Biochemist: Which surface of the target, a DUF4325 domain-containing protein from Rhodobacterales, does this nanobody cover? Here are the sequences.

Target: MLTIDLSKLTRHKVTMLTGHPRGLEARTMYALDAIDGADETAVIVAPVELDTITPSFVQGFLAASLRHLGEENLRRKYDVSHLPSFLQEDFETGLQRLLLHLRAKNKVVH

Starting nanobody: QVQLQESGGGLVQAGSSLRLACAATGSIFNIIAMGWYRQAPGKQRGMVAIINSDGYTIYADSVKGRFTISRDNAKNTVYLQMNSLKPEDTATYYCHALKLKDPSYPEDTYQYWGQGTQVTVSS

Folding the sequences together gives this model.
Amino acid sequence: MLTIDLSKLTRHKVTMLTGHPRGLEARTMYALDAIDGADETAVIVAPVELDTITPSFVQGFLAASLRHLGEENLRRKYDVSHLPSFLQEDFETGLQRLLLHLRAKNKVVH
Amino acid sequence: QVQLQESGGGLVQAGSSLRLACAATGSIFNIIAMGWYRQAPGKQRGMVAIINSDGYTIYADSVKGRFTISRDNAKNTVYLQMNSLKPEDTATYYCHALKLKDPSYPEDTYQYWGQGTQVTVSS
């Protein structure tokens, strides 16, 4: 079991995680490529001041993990169930946007 | 190309301490994280600890409070101080490094592994 504490990104100052470049920066900070290859699951926890995570952030944060793991294993790897429901919804919206983008690419190839 | 060389493993009794070291050489530009994994026979490789280039650390829950990862940037070396060792910590410990494939697009990494060093903790 690993813990990804989003307060290291917010530093108790920001209320929103947004932007694809910020999501990529977060991915490197938490070394998610290493976590994807490990047996452990990662529990995502958030500080009280965080009220929004945008789809663009989720795309930067998790697009590579979706490629590495696929949807089912990604959902098992990154446990968001301990977040407030509004942040769980933010992660889900971002993941659905990422999955939709992936499907659009696959249709063009077909 | 990155080479990782571990040292410091051994056989100790429960409650003892060990310190592992891992030196990185070669094309070490754009290494963004280094860490330690461990593998016991018949199990998948598990993460122990990671330290990123800014000094941020992540520990597996099983080692929090007992193990400390640290880094010497001048030597490109990471250390794992392992205190209060338990028989459950018995494993081959591998050094691991993440290197950016493209510094302009930091989405993916190359991964490098050391050869492993054995840690055996007897009761």

Structural biologist: Mainly the largely helical stretch from target L24 to E40, plus the N-terminus and a patch around R67. Numbering runs sequentially along each chain, without an antibody scheme. Every structure and binding effect here is a computed prediction, not a measurement.

Biochemist: Binder Y59 in CDR2 only grazes target L2. What happens to binding with Y59→E?

Structural biologist: It is predicted to improve, making this the best design so far. Glutamate just brushes target M1 and L2, and binder D108 loses its hydrogen bond to target H68, so the contacts don't explain the gain.

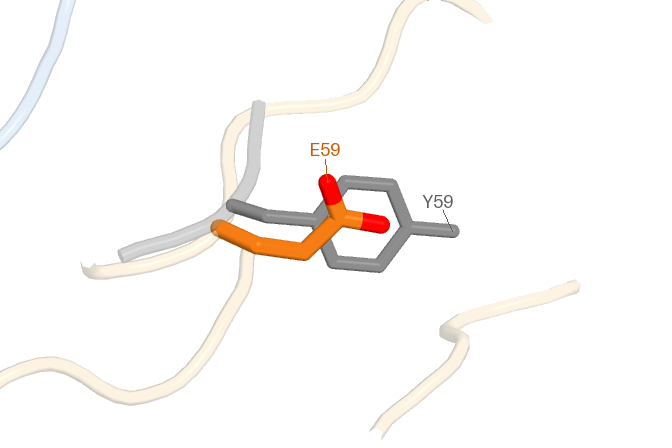
Y59→E, with no target residue near enough to draw; close-ups show old side chains gray, new ones orange and target residues blue. Dashes in these pictures mark polar contacts in a single prediction; the text follows the consensus of the predictions, so the two can differ.

Biochemist: In CDR3, L98 rests on target A31, D33 and A34, while Q111 skims D33. Does L98→Q/Q111→N cost us anything?

Structural biologist: Yes, predicted binding falls sharply, and no reliable placement emerges. A polar amide probably suits those two alanines poorly, though either swap could be responsible.

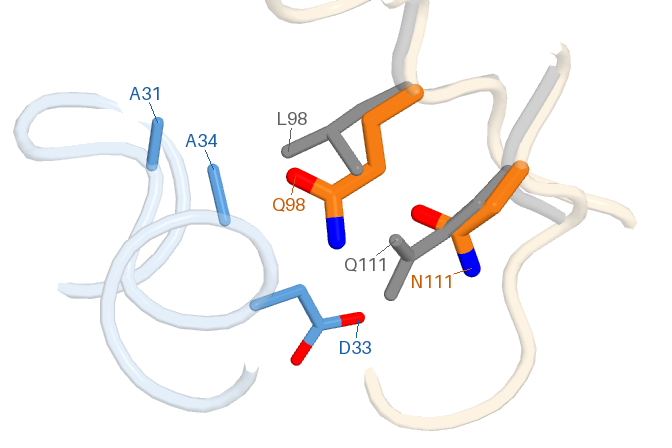
L98→Q/Q111→N overlaid on the earlier pose, with target A31, D33 and A34.

Biochemist: I32 in CDR1 touches target T28, and I50 in CDR2 touches target A31. Does I32→L/I50→L leave affinity intact?

Structural biologist: No, predicted affinity drops. Both leucines keep those partners, so the contacts offer no explanation; the shifted branch point may fit less snugly.

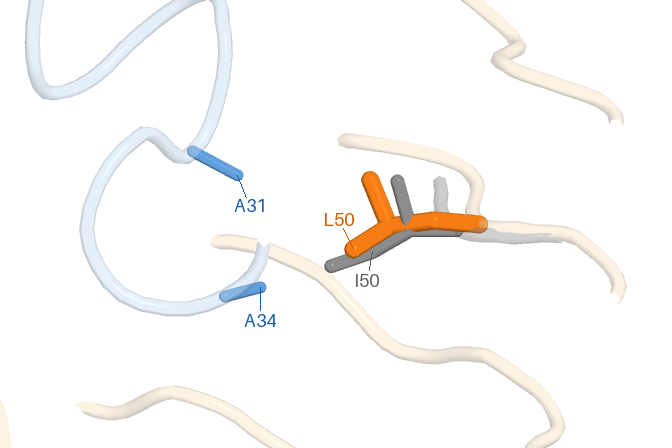
I50→L beside target A31 and A34.

Biochemist: Y56 in CDR2 lies against target K8, M29 and Y30, while E59 and Q111 make only glancing contact. Y56→V/E59→Y/Q111→F: keep or toss?

Structural biologist: Toss; modelled binding is far worse, with no trustworthy pose. Valine may be too short to span the tyrosine's patch, but three swaps share the blame.

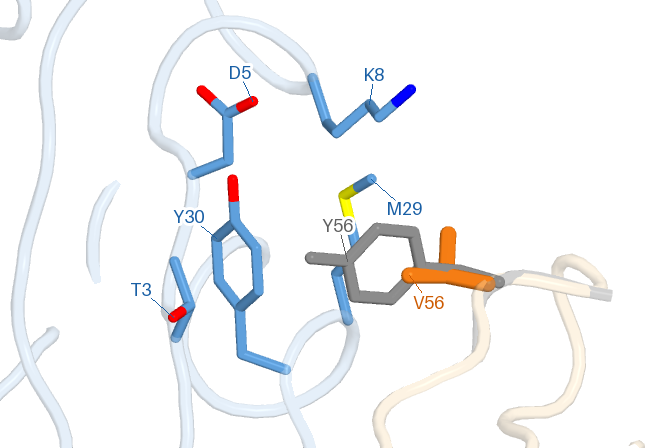
Y56→V overlaid on the earlier pose, near target K8, M29 and Y30.

Biochemist: I58 in CDR2 sits against target L2 and Y30, next to the lightly engaged E59. What happens with I58→L/E59→Y?

Structural biologist: Predicted binding gets weaker. Leucine only brushes target T3, Y30 and I35, while tyrosine stays as peripheral as glutamate. Looser packing at 58 is the likelier cause.

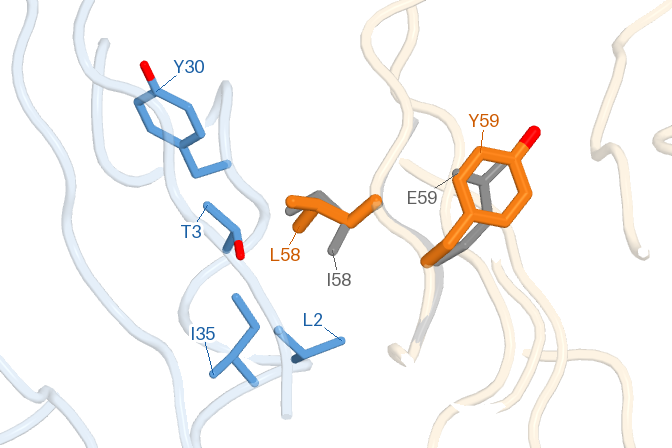
I58→L/E59→Y near target L2, T3, Y30 and I35.

Biochemist: Back to I32 on target T28, and L98 on target A31, D33 and A34. Does I32→V/L98→V cost us binding?

Structural biologist: Yes, a great deal in the prediction, and the docking becomes uncertain. Both side chains lose a carbon, so one or both may no longer reach the helix.

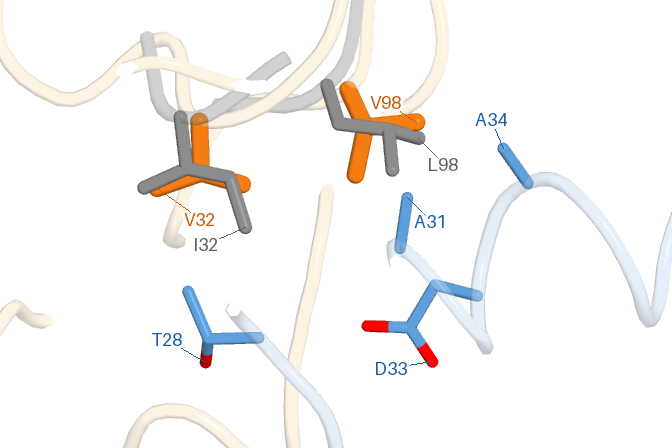
I32→V/L98→V with target T28, A31, D33 and A34.

Biochemist: H96 in CDR3 contacts target A34; binder F29 and Y110 have no lasting target contact. Does F29→S/H96→I/Y110→T leave affinity as it is?

Structural biologist: No, predicted affinity actually increases, and all three carry forward. I96 only grazes target A34, the other two stay clear, and binder L98 leaves target D33. But hydrogen bonds appear from binder E107's backbone to target R27, from D108 to target H68, and from Q111 to target D33's backbone. CDR3 may settle better, though no single swap can be credited.

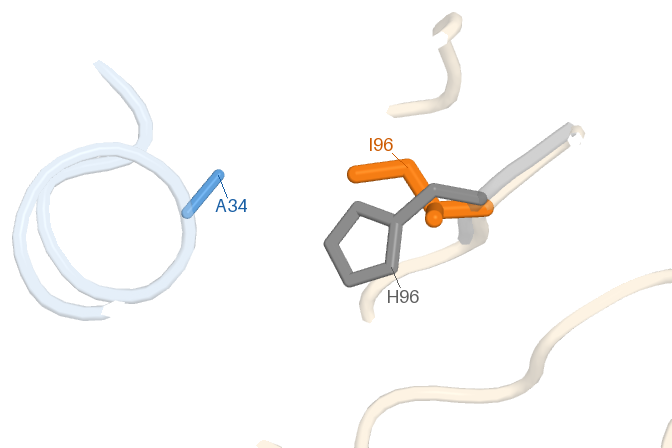
H96→I beside target A34.

Biochemist: E107 in CDR3 touches target L24 and A64, bonds to R27 and forms a salt bridge with R67. Y56 covers target K8, M29 and Y30. Y56→L/E107→V: keep or toss?

Structural biologist: Either; computed binding is about the same, so the best design so far stands. Leucine retains target K8 and Y30, while valine gives up the salt bridge and touches little. That bridge seems dispensable, unless the swaps offset each other.

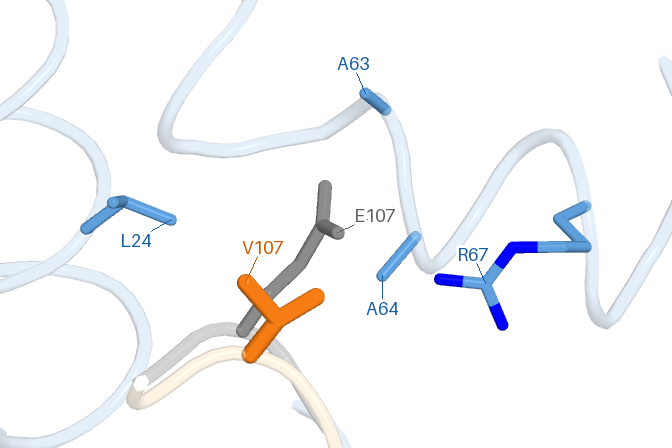
E107→V near target L24, A64 and R67.

Biochemist: What happens with I50→L/Y56→I, replacing the residue on target A31 and the ring over target K8, M29 and Y30?

Structural biologist: Predicted binding gets much weaker. L50 only skims target A31 and A34, and I56 holds just M29, although binder T57 gains a backbone hydrogen bond to target K8. Looser packing at both positions probably outweighs that bond.

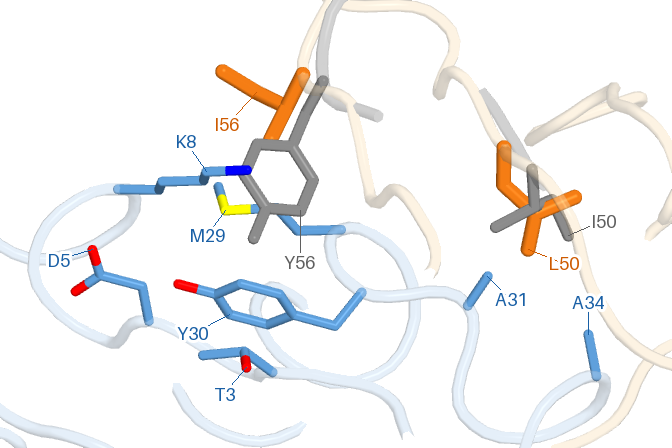
I50→L/Y56→I with target K8, M29, Y30, A31 and A34.

Biochemist: N52 in CDR2 hydrogen-bonds to the backbone of target M29, I32 meets target T28, and E59 is peripheral. Does I32→F/N52→Q/E59→Y cost us anything?

Structural biologist: Yes, predicted binding suffers badly, leaving no dependable pose. Glutamine's extra carbon could misplace the amide for that bond, but the swap isn't isolated.

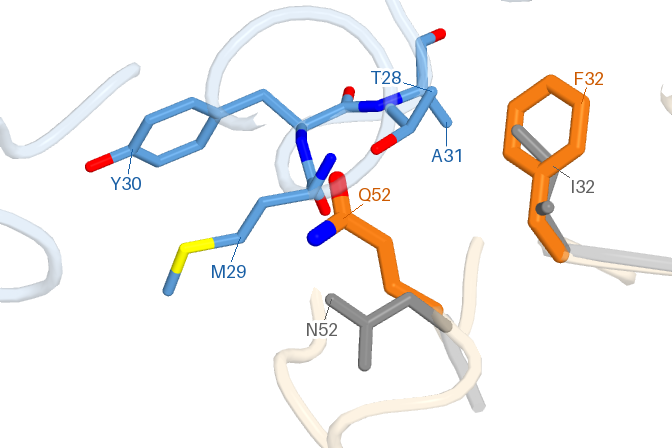
I32→F/N52→Q overlaid on the earlier pose, with target T28, M29, Y30 and A31.

Biochemist: Binder A33 in CDR1 grazes target A31. Does A33→G/N52→H/Y56→R leave affinity intact, given N52's bond to target M29 and Y56's packing there?

Structural biologist: No, predicted affinity drops steeply, and the binder's position is unresolved. Histidine may not reproduce the bond, arginine could repel target K8, and glycine may loosen the loop.

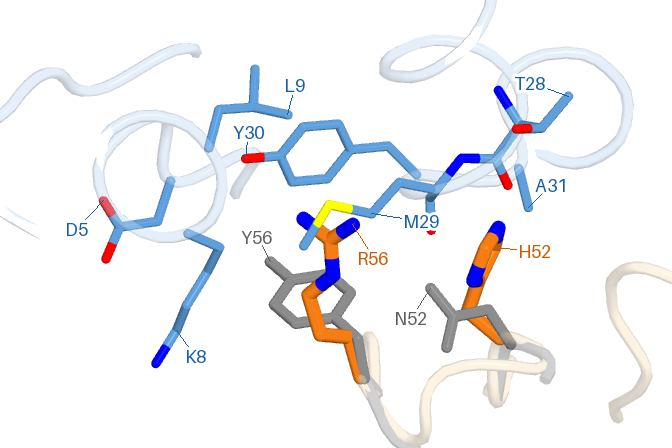
N52→H/Y56→R overlaid on the earlier pose, near target K8, M29 and Y30.

Biochemist: I58→G alone, removing the side chain against target L2 and Y30: keep or toss?

Structural biologist: Toss; modelled binding worsens greatly, with no convincing complex. This isolates position 58: glycine presumably leaves a hydrophobic gap and makes the backbone floppier.

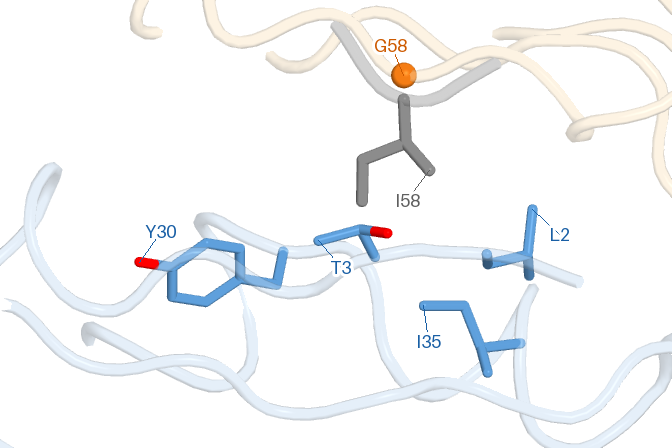
I58→G overlaid on the earlier pose, with target L2, T3, Y30 and I35.

Biochemist: D108 in CDR3 forms a salt bridge with target R67 and a hydrogen bond with H68, but sits near the like-charged D33. I50 contacts target A31. What happens with I50→L/D108→N?

Structural biologist: Predicted binding gets much weaker. Asparagine keeps the H68 bond and removes the repulsion but forfeits the bridge, and L50 again makes only faint contact. Either loss could matter.

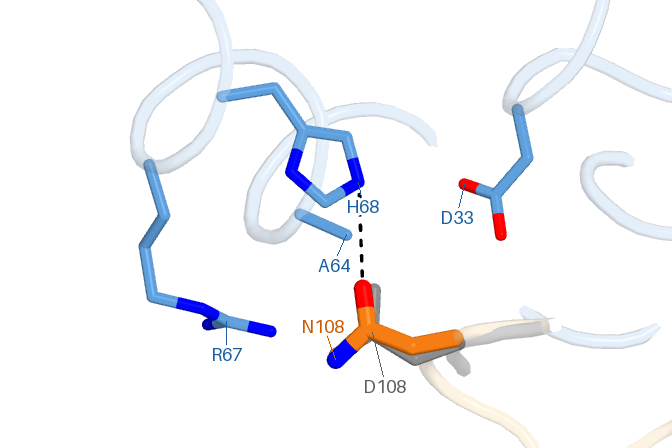
D108→N with target D33, R67 and H68.

Biochemist: Does I50→E, putting a charge where isoleucine meets target A31, cost us binding?

Structural biologist: Yes, the predicted loss is large. The binder docks differently, with glutamate forming a salt bridge to target R97, touching L100 and hydrogen-bonding to H101. Burying a carboxylate against alanine is probably too costly for the original pose.

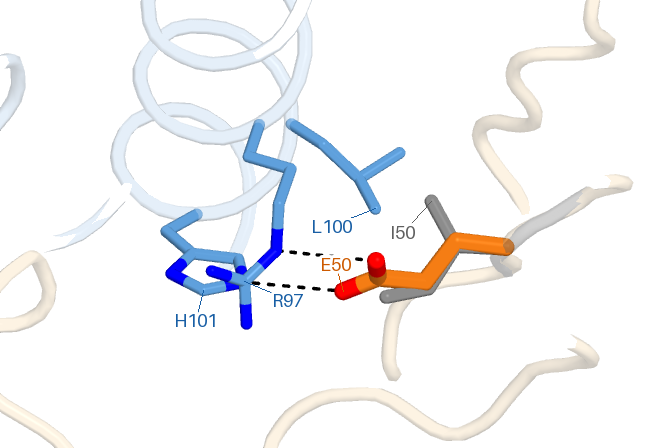
I50→E with the old binder overlaid on the variant's pose, near target R97, L100 and H101.

Biochemist: E107 and D108 both pair with target R67, and I50 rests on target A31. Does I50→V/E107→K/D108→N leave affinity intact?

Structural biologist: No, predicted affinity drops. Both salt bridges vanish, lysine puts a positive charge near target R67, and V50 and N108 touch the target only lightly. Repulsion and looser packing plausibly both contribute.

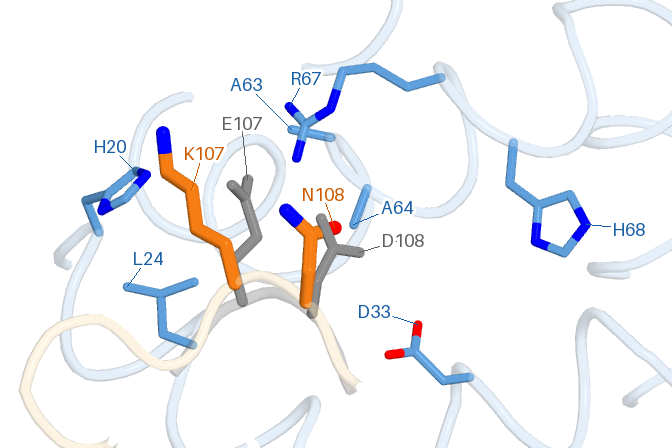
E107→K/D108→N near target D33, A64, R67 and H68.

Biochemist: I32 contacts target T28, and Q111 hydrogen-bonds to target D33's backbone. I32→F/Q111→F: keep or toss?

Structural biologist: Keep; predicted binding improves, giving a new best design so far. F32 stays on target T28, and F111 trades the bond for packing against target A34. Binder Y37 and L98 gain contact with target A34 and D33 respectively, though Y56, Y105 and E107 lose some packing. Better coverage of the helix may explain it. Each phenylalanine appeared earlier in a much weaker variant, perhaps undone by its companion swaps.

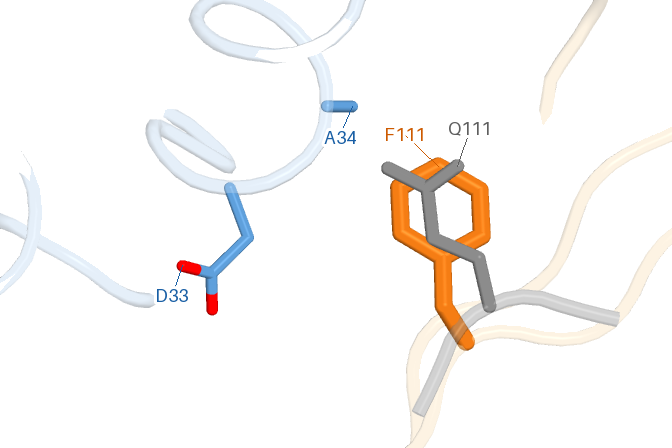
Q111→F beside target D33 and A34.

Biochemist: E59 still just brushes target M1 and L2. What happens with E59→Y on its own?

Structural biologist: Nothing really; predicted binding is roughly unchanged, so glutamate stays. Tyrosine makes the same faint contacts, and binder Y56 regains target M29. Glutamate's early advantage seems to depend on the surrounding sequence.

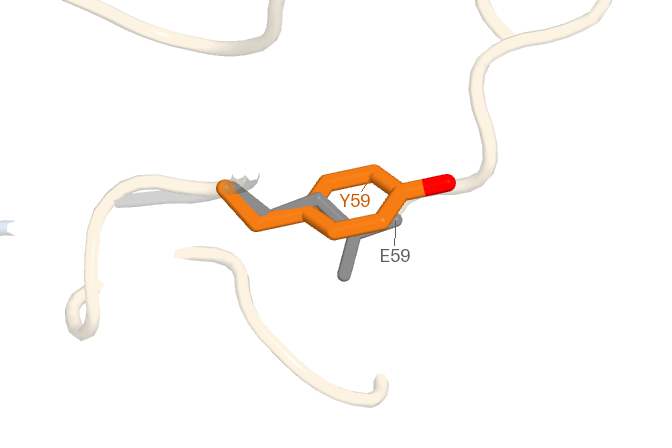
E59→Y, with no target residue near enough to draw.

Biochemist: So which design is best overall?

Structural biologist: The one carrying F29→S/I32→F/Y59→E/H96→I/Y110→T/Q111→F. It is predicted to bind far better than the start, with a confidently modelled interface.

Final nanobody: QVQLQESGGGLVQAGSSLRLACAATGSISNIFAMGWYRQAPGKQRGMVAIINSDGYTIEADSVKGRFTISRDNAKNTVYLQMNSLKPEDTATYYCIALKLKDPSYPEDTTFYWGQGTQVTVSS

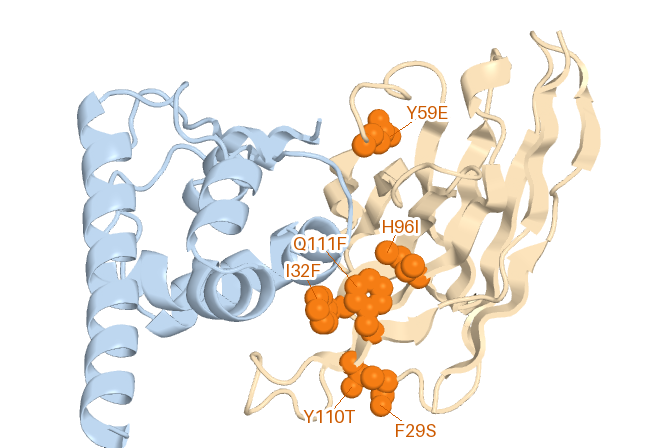
The final complex, target pale blue and binder pale orange, with side chains that differ from the start as orange spheres.

Biochemist: What does this target want from a binder?

Structural biologist: The predictions favor hydrophobic cover from target T28 to A34: binder F32 on T28, I50 and L98 on A31, and F111 on A34. They favor isoleucine at binder 58 against target L2 and Y30, tyrosine or possibly leucine at 56 over target K8 and Y30, and asparagine at 52 for target M29's backbone. Binder T109 hydrogen-bonds to target D33, and framework residues Y37, Q44, R45, M47 and D61 hold target A34 to E40 and the N-terminus, though none of these was varied.

The salt bridges to target R67 look less central, since the final interface doesn't feature them. The clearest things to avoid are a negative charge at binder 50 and glycine at 58. Every variant changing 50, 52, 58 or 98 fared worse, usually alongside other swaps, so even conservative replacements there look risky.